Client: The target is a CSD domain-containing protein: MAAVTGKVKWFSNVKGYGFIEQEGGQDIFVHYSVIEGEGYKTLSEGDVVRFEIVQGEKGPQATKVVRESQAADQKS

The starting antibody Fv, numbered sequentially along each chain, is: VH: EVQLVESGAEVKKPGSSVKVSCKASGYTSANYVIHWVRQAPGQGLEWMGGIWLIIDTVYYAQKFQGRVTITADESTSTAYMELSSLRSEDTAVYYCAREPIGTPYGGDVWGQGTTVTVSS VL: QSALTQPASVSGSLGQSVTISCTGTSSDVGRFEEFSWYQQHPGKAPNLMIYESNRASGVSNRFSGSKSGNTASLTISGLQAEDEADYYCSSLPPIMNVVFGGGTKLTVL

Co-folded model of the target and the binder:
Amino acid sequence: MAAVTGKVKWFSNVKGYGFIEQEGGQDIFVHYSVIEGEGYKTLSEGDVVRFEIVQGEKGPQATKVVRESQAADQKS
Amino acid sequence: EVQLVESGAEVKKPGSSVKVSCKASGYTSANYVIHWVRQAPGQGLEWMGGIWLIIDTVYYAQKFQGRVTITADESTSTAYMELSSLRSEDTAVYYCAREPIGTPYGGDVWGQGTTVTVSS
Amino acid sequence: QSALTQPASVSGSLGQSVTISCTGTSSDVGRFEEFSWYQQHPGKAPNLMIYESNRASGVSNRFSGSKSGNTASLTISGLQAEDEADYYCSSLPPIMNVVFGGGTKLTVL
């Protein structure tokens, strides 16, 4: 599957899930368990992430979620 | 558009159980959250628990742990709340409320409420 | 007693503004998050008005919400007779246990 980039719309640390928004697409569900990387299993609103979309029984979900780095990616 | 229709009023004796249903009609998604909230006569709102189908998890308020069971049947878009060992203090209107998918709204659509009367 | 504290009642005159507060208690350690506000008229189910600082669909822009620390505030401007109702806040503490405030009765004079 091709990786895509999106921006975290919201993420709840207590609920352990949130949604990633994409240009021209529907919001994509993200569970904390699919966030890759060391020491970073949460997301914040506005984070830019790279991920793949998997079609599950409950609809499209993010997988292999990697938080791309910082606000510098948002200057364009 | 989602509408929530709850089962009818119940009159119960102390020590028995009640099971309230909450059927979603209109738009039906397998990824919804149903909260259960009750309101005793003249009192405020009290959260009992909820089912987060989007993550296949049920959470209960500590006050009701052990007495409340929340389930759902996704094939019929119906959630259930069962409260056991009923006491007179459980007399209340029991609401279901949907949390929308994709936003952290909390309960944006509410059922009409089910009156449960516990009398000896 | 609720872990979210609201005044029992508030009042205001037609056309004026009122603010209802909702404060998490310090005894429950941690910060309350995901504040929401509900309006309830007598005999009716609650109706979502505000989640965080956003208005629910169809809610008049006379209603606004804000948050500072463990305190959420609901402000209703241009008070109208139909605003007379009970108002509840809700929030999510650090554990999955939704909490409602005790409710505030708004009287429009």
């Amino acid at each position: 599957m091709a990786a895509v980039t999106g921006k975290v719309k919201w993420f709840s640390n207590v609920k352990g899930y949130g949604f990633i928004e994409q240009e021209g697409g529907q919001d994509i569900f993200v569970h904390y368990s699919v966030i890759e990387g060391e020491g970073y299993k949460t997301l914040s609103e506005g984070d830019v992430v790279r991920f793949e979309i998997v079609q599950g029984e409950k609809g499209p979900q993010a997988t292999k979620v990697v938080r791309e780095s910082q606000a510098a990616d948002q200057k364009s | 558009e989602v509408q929530l229709v709850e089962s009818g009023a119940e009159v119960k004796k102390p020590g028995s159980s009640v099971k309230v249903s909450c059927k979603a009609s209109g738009y039906t998604s397998a990824n919804y959250v149903i909260h259960w909230v009750r309101q005793a006569p003249g009192q405020g709102l009290e959260w009992m628990g909820g089912i987060w189908l989007i993550i296949d998890t049920v959470y209960y308020a500590q006050k009701f742990q052990g007495r409340v069971t929340i389930t759902a049947d996704e094939s019929t878009s119906t959630a259930y709340m069962e409260l056991s060992s009923l006491r007179s203090e459980d007399t209340a209107v029991y609401y279901c409320a949907r949390e929308p998918i994709g936003t952290p709204y909390g309960g944006d659509v509410w059922g009409q409420g089910t009156t449960v009367t516990v009398s000896s | 007693q609720s872990a979210l504290t609201q005044p029992a009642s508030v009042s205001g005159s037609l056309g004026q503004s009122v603010t209802i507060s909702c404060t998490g208690t310090s005894s429950d350690v941690g910060r309350f998050e995901e504040f929401s506000w509900y309006q309830q008229h007598p005999g009716k189910a609650p109706n979502l008005m505000i989640y965080e600082s956003n208005r629910a669909s169809g809610v008049s822009n006379r209603f606004s919400g804000s948050k500072s620390g463990n305190t959420a505030s609901l402000t209703i401007s241009g008070l109208q007779a139909e605003d007379e109702a009970d108002y509840y806040c809700s929030s999510l503490p650090p554990i999955m246990n939704v909490v409602f405030g005790g409710g505030t009765k708004l009287t429009v004079l």

Consultant: All structures and binding effects here are computed predictions, not experimental measurements.

Client: The first trial is heavy-chain Y105→P, in CDR-H3, where the tyrosine has no steady contact with the target. Is binding lost?

Consultant: Yes, predicted binding declines, so the tyrosine stays. The variant cannot be placed reliably on the target, and contacts don't explain the loss. Proline may restrict the loop's backbone unfavorably.

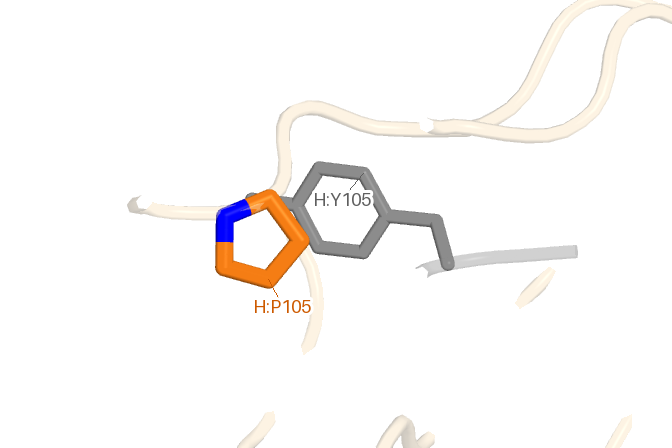
Heavy-chain Y105→P on the earlier pose, with the old side chain gray and the new one orange; target residues, blue in close-ups, are too distant to appear. Each close-up shows one of several predicted models, with close polar atoms joined by dashes; a bond that most other predictions lack is treated as absent in the text.

Client: Heavy-chain D56, in CDR-H2, forms a salt bridge with target K58, while heavy-chain T103, in CDR-H3, grazes target W10. Is D56→K + T103→I predicted to improve on the best design so far?

Consultant: No, it is a large predicted step backward, with no dependable pose. Putting a positive charge beside target K58 probably turns attraction into repulsion, though this trial cannot separate the two substitutions.

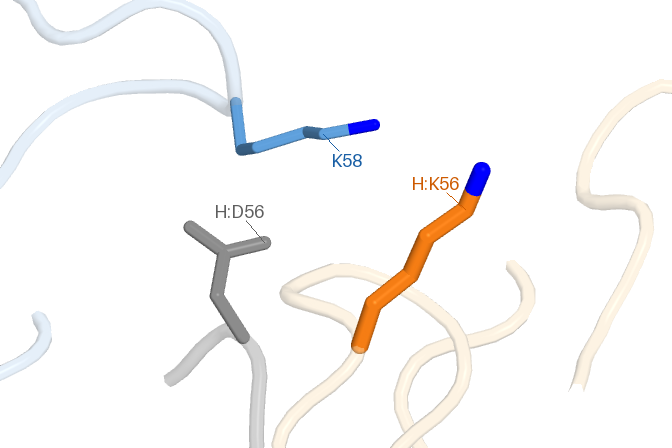
Heavy-chain D56→K beside target K58.

Client: Heavy-chain P104, in CDR-H3, rests against target W10, and light-chain P94, in CDR-L3, just reaches target V14. Verdict on heavy-chain P104→W + light-chain P94→W?

Consultant: Detrimental, by prediction, and the binding geometry becomes uncertain. The tryptophans may be too bulky, or the loops may need proline's rigidity. Either substitution could be responsible.

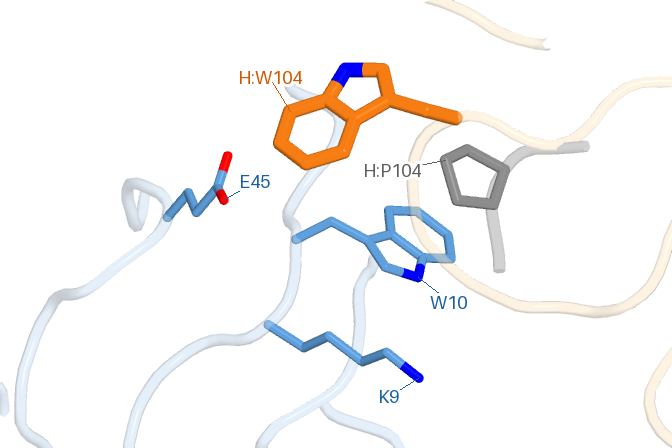
Heavy-chain P104→W on the earlier pose, with target K9, W10 and E45.

Client: Heavy-chain E99, in CDR-H3, makes a salt bridge with target K15. What happens to affinity with E99→W?

Consultant: Predicted affinity falls sharply, and no convincing pose emerges. Tryptophan cannot balance the lysine's charge and probably crowds the site too. The starting design remains the best so far.

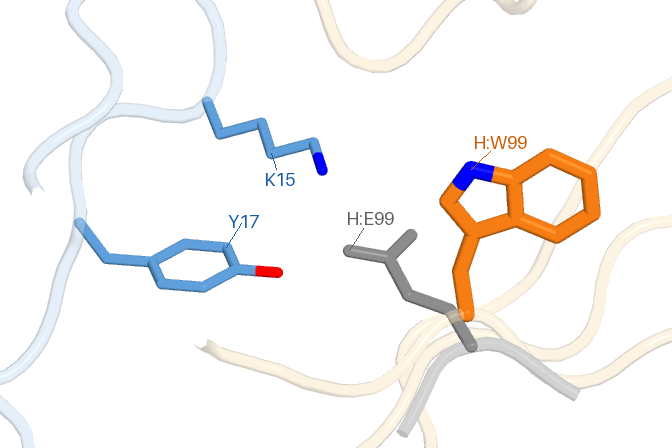
Heavy-chain E99→W on the earlier pose, with target K15 and Y17.

Client: Heavy-chain L53, in CDR-H2, and G102, in CDR-H3, make backbone hydrogen bonds to target K58 and W10, respectively. Is binding better after L53→F + G102→T, or not?

Consultant: Better, yes, in the prediction, and both are carried forward. The two hydrogen bonds persist, and the threonine adds packing against target F19. Covering that aromatic ring may explain the gain, but this trial alone cannot assign credit.

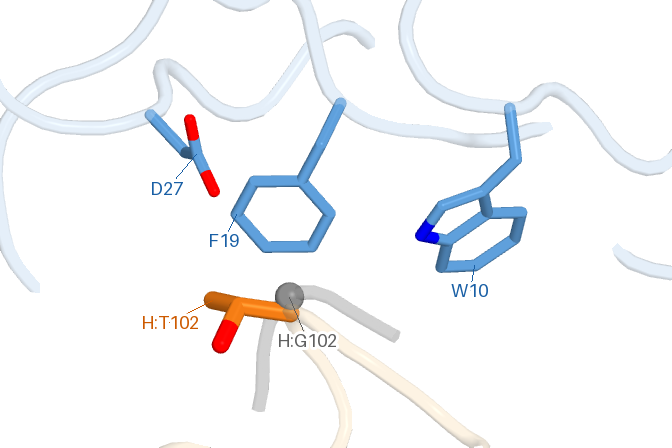
Heavy-chain G102→T with target W10, F19 and D27.

Client: Heavy-chain W52, in CDR-H2, lies against target Y17 and hydrogen-bonds to it. Would W52→L hurt how the binder sticks?

Consultant: No, it is actually predicted to help, and it is kept. Leucine gives up the hydrogen bond but still packs against target Y17. The pose shifts: heavy-chain I54 gains packing and a backbone hydrogen bond with target Q61, and heavy-chain framework residue E74 now presses against target K58. The smaller side chain seemingly lets its neighbors settle closer.

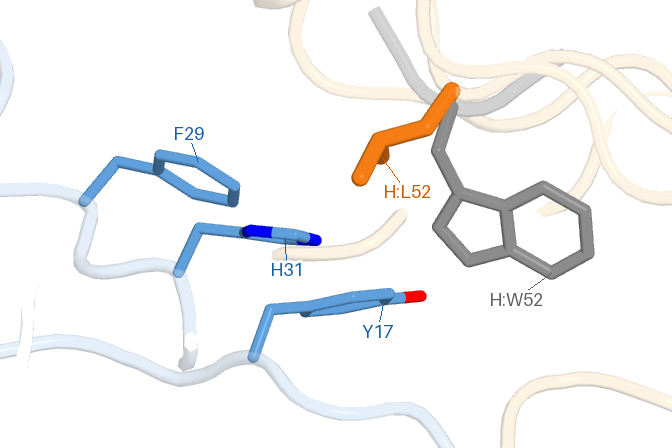
Heavy-chain W52→L, with the old binder laid onto the new pose, near target Y17, F29 and H31.

Client: Light-chain P93, in CDR-L3, only brushes target V14. Is binding lost with P93→S?

Consultant: No, predicted binding is gained, making this the best design so far. Serine touches target V14 just as lightly, but nearby light-chain I95 now meets target Y40. The benefit may be indirect, with the loop adjusting once proline's constraint is removed.

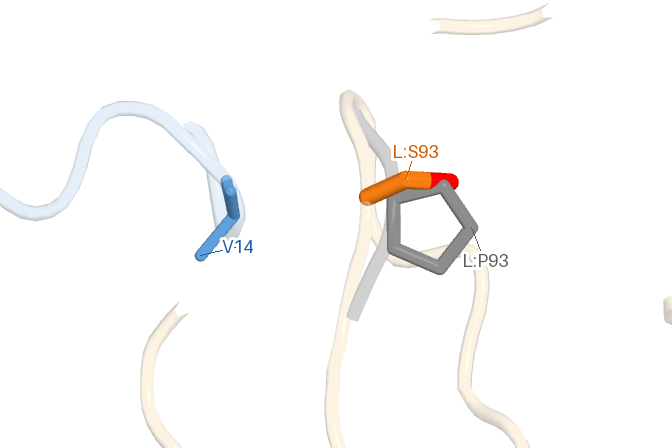
Light-chain P93→S beside target V14.

Client: Heavy-chain I54, in CDR-H2, sits against target F29 and Q61, with a backbone hydrogen bond to the latter. Is I54→M predicted to be an improvement?

Consultant: No, it comes out roughly equal, so isoleucine stays. Methionine keeps those contacts and also reaches target K58. Elsewhere, heavy-chain P104 gains packing with target W10, while heavy-chain T102 loses it with target F19. These changes may offset each other.

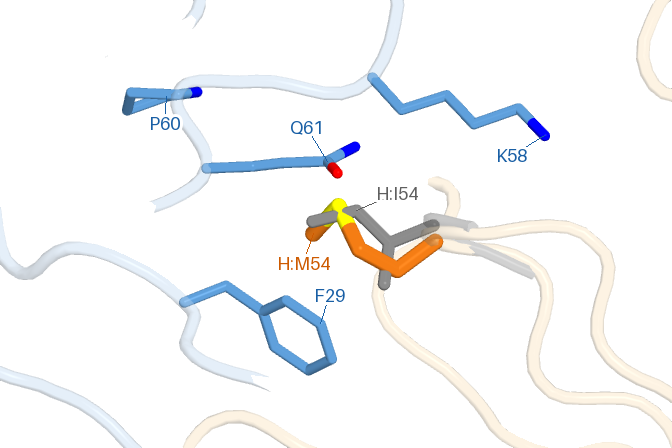
Heavy-chain I54→M with target F29, K58, P60 and Q61.

Client: In CDR-L3, light-chain L92 lies against target V14 and K15, and light-chain P94 now rests on that same valine. Verdict on L92→Q + P94→A?

Consultant: Neutral for predicted binding, and neither is kept. Glutamine still covers target V14 and hydrogen-bonds to target K15, while alanine hardly reaches the valine. Heavy-chain P104 picks up target W10 and K15, but light-chain M96 loses its packing with that lysine. The new contacts seem only to replace what is lost.

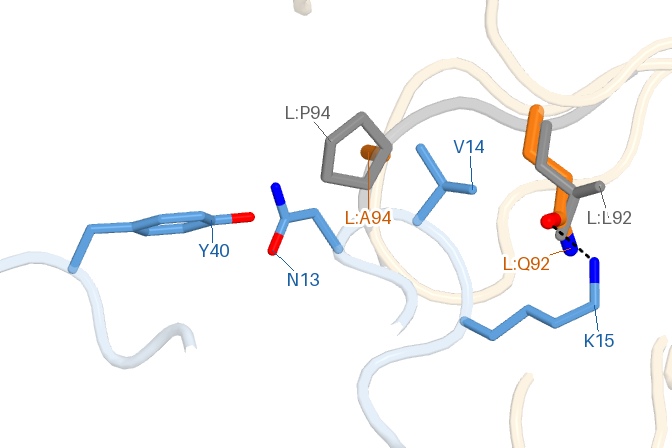
Light-chain L92→Q + P94→A with target N13, V14, K15 and Y40.

Client: Light-chain Y51, in the framework, has only glancing contact with target K15. What happens to affinity with Y51→R?

Consultant: Computed affinity holds steady, and tyrosine stays. Arginine brings a like charge near target K15, perhaps tolerated because flexible side chains can turn toward solvent. Heavy-chain T102 gains a backbone hydrogen bond to target W10 but loses its packing with target F19, and heavy-chain P104 settles against target W10.

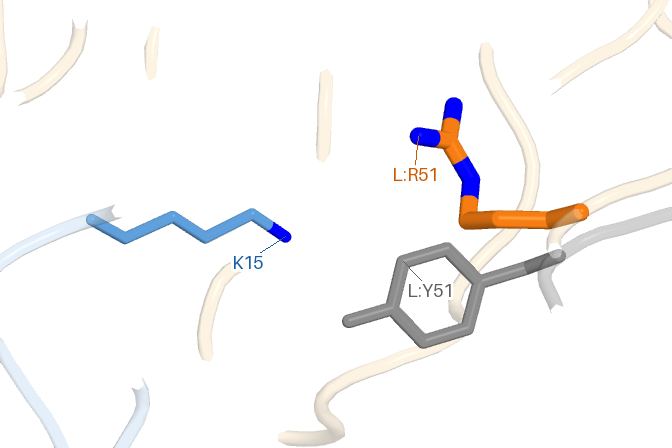
Light-chain Y51→R beside target K15.

Client: Heavy-chain N31, in CDR-H1, now skims target F19, and light-chain S93 skims target V14. Is binding better after heavy-chain N31→D + light-chain S93→T, or not?

Consultant: Not better; it is predicted to be about unchanged, so neither is adopted. Aspartate makes no lasting target contact, and threonine stays at the fringe of target V14. Both side chains probably contribute little directly.

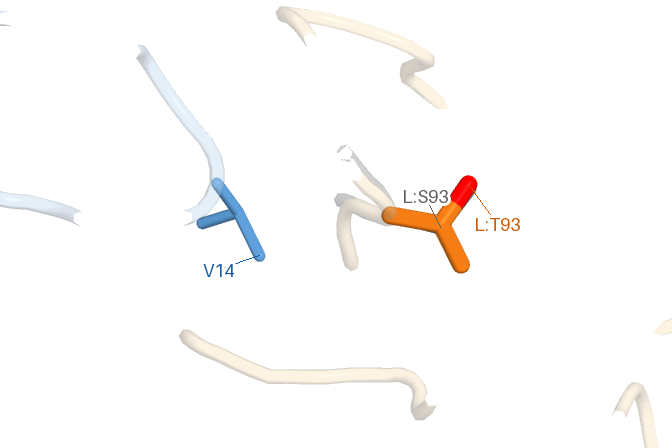
Light-chain S93→T beside target V14.

Client: Back to heavy-chain I54, with its contacts to target F29 and Q61. Would I54→Y hurt binding?

Consultant: No, no real effect is expected, and isoleucine remains. Tyrosine spreads across target F29, K58, G59 and Q61, and a hydrogen bond to the backbone of target P60 replaces the one to Q61. Heavy-chain E99 and Y105 add contacts with target K15, and heavy-chain P104 with target W10, while heavy-chain T102 loses target F19. The site apparently accommodates larger side chains without rewarding them.

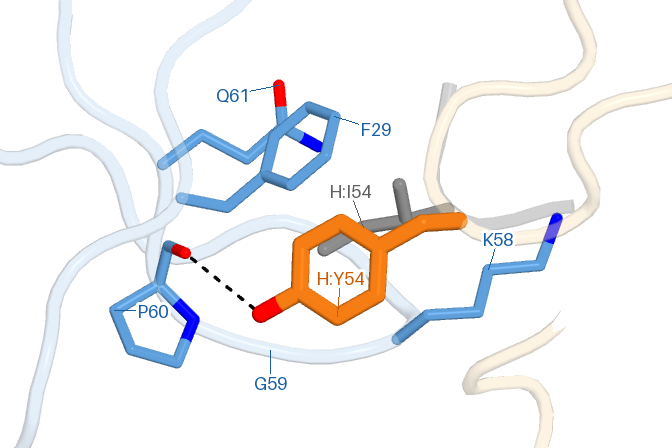
Heavy-chain I54→Y with target F29, K58, G59, P60 and Q61.

Client: Light-chain I95, in CDR-L3, nestles against target G16, Y32 and Y40. Is binding lost with I95→N?

Consultant: Yes, modelled binding declines, so isoleucine is retained. Asparagine leaves that patch and merely grazes target V14, and the salt bridge between heavy-chain E74 and target K58 also disappears. A small polar amide is probably a poor substitute for hydrophobic bulk against tyrosine rings.

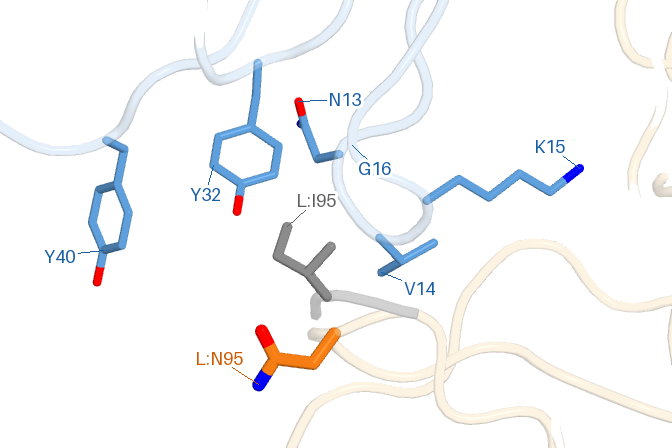
Light-chain I95→N with target N13, V14, K15, G16, Y32 and Y40.

Client: Heavy-chain F53 hydrogen-bonds to target K58 through its backbone. Is F53→L, which restores the starting residue, predicted to improve on the best design so far?

Consultant: Yes, it is a predicted improvement and is carried forward. The backbone bond remains, and light-chain I95 loses its packing with target Y40, so the contacts don't explain the gain. The result suggests that heavy-chain G102→T drove the earlier paired improvement, although other residues have changed since.

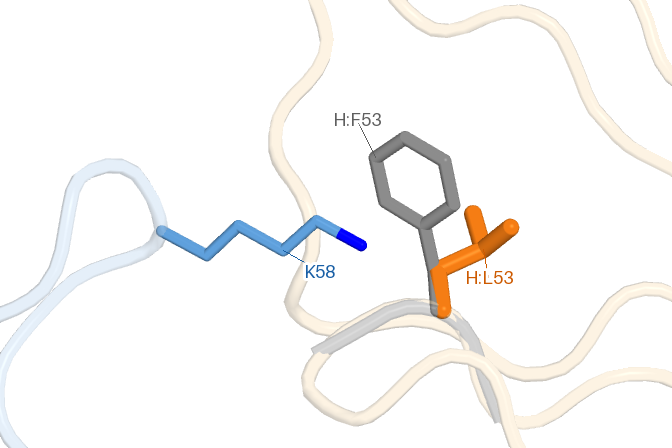
Heavy-chain F53→L beside target K58.

Client: Heavy-chain A30, in CDR-H1, leans on target K58. Verdict on A30→S?

Consultant: Neutral, as modelled, and alanine stays. Serine makes the same contact, and its hydroxyl seems to add nothing useful.

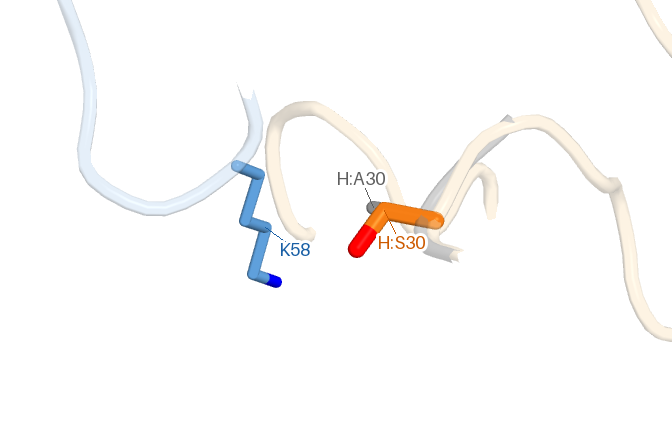
Heavy-chain A30→S beside target K58.

Client: Heavy-chain T103 is in faint contact with target W10. What happens to affinity with T103→A?

Consultant: Predicted affinity holds steady, so threonine stays. Alanine touches target W10 just as faintly, suggesting that threonine's hydroxyl and branching matter little here.

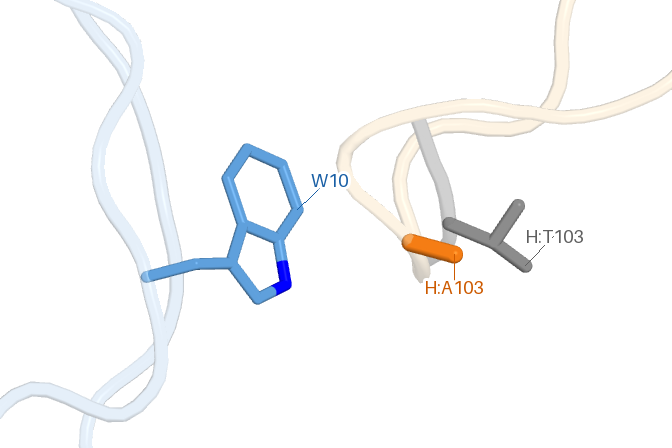
Heavy-chain T103→A beside target W10.

Client: Which design is best overall?

Consultant: The one carrying heavy-chain W52→L + heavy-chain G102→T + light-chain P93→S. It is predicted to bind far better than the start, with a confidently modelled interface. Its sequence is: VH: EVQLVESGAEVKKPGSSVKVSCKASGYTSANYVIHWVRQAPGQGLEWMGGILLIIDTVYYAQKFQGRVTITADESTSTAYMELSSLRSEDTAVYYCAREPITTPYGGDVWGQGTTVTVSS VL: QSALTQPASVSGSLGQSVTISCTGTSSDVGRFEEFSWYQQHPGKAPNLMIYESNRASGVSNRFSGSKSGNTASLTISGLQAEDEADYYCSSLSPIMNVVFGGGTKLTVL

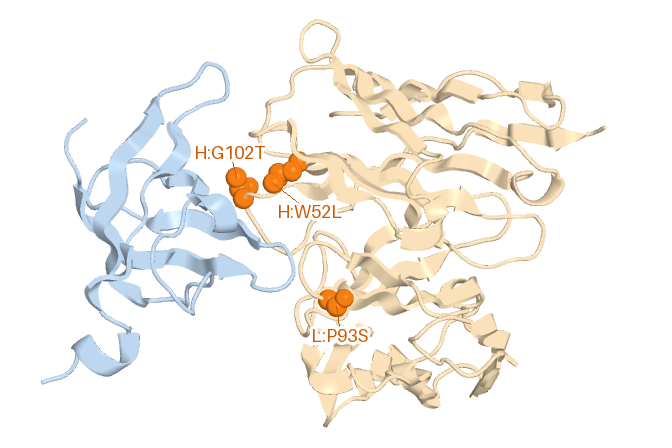
The whole final complex, with the target pale blue, the binder pale orange and side chains that differ from the start as orange spheres.

Client: What does this target want from a binder?

Consultant: The predictions favor acidic partners for two target loop lysines: heavy-chain E99 for target K15, and heavy-chain D56 and E74 for target K58.

Over the aromatic residues of the target's strands, they favor moderately sized side chains with hydrophobic surface. Heavy-chain L52 meets target Y17, heavy-chain T102 meets target F19, and heavy-chain I101 spans both along with target F29. Heavy-chain position 54 does about equally well with isoleucine, methionine or tyrosine, while leucine beats phenylalanine at 53.

In the light chain, they favor hydrophobic I95 against target G16 and Y32, and serine over proline at position 93. Light-chain L92, P94 and M96 gather around target V14 and K15, though the first two tolerate change.

The predictions argue against giving up the salt bridges, putting a small polar residue at light-chain 95, placing proline at heavy-chain 105, or replacing heavy-chain P104 and light-chain P94 together with tryptophan. Extra contacts alone do not assure better predicted binding.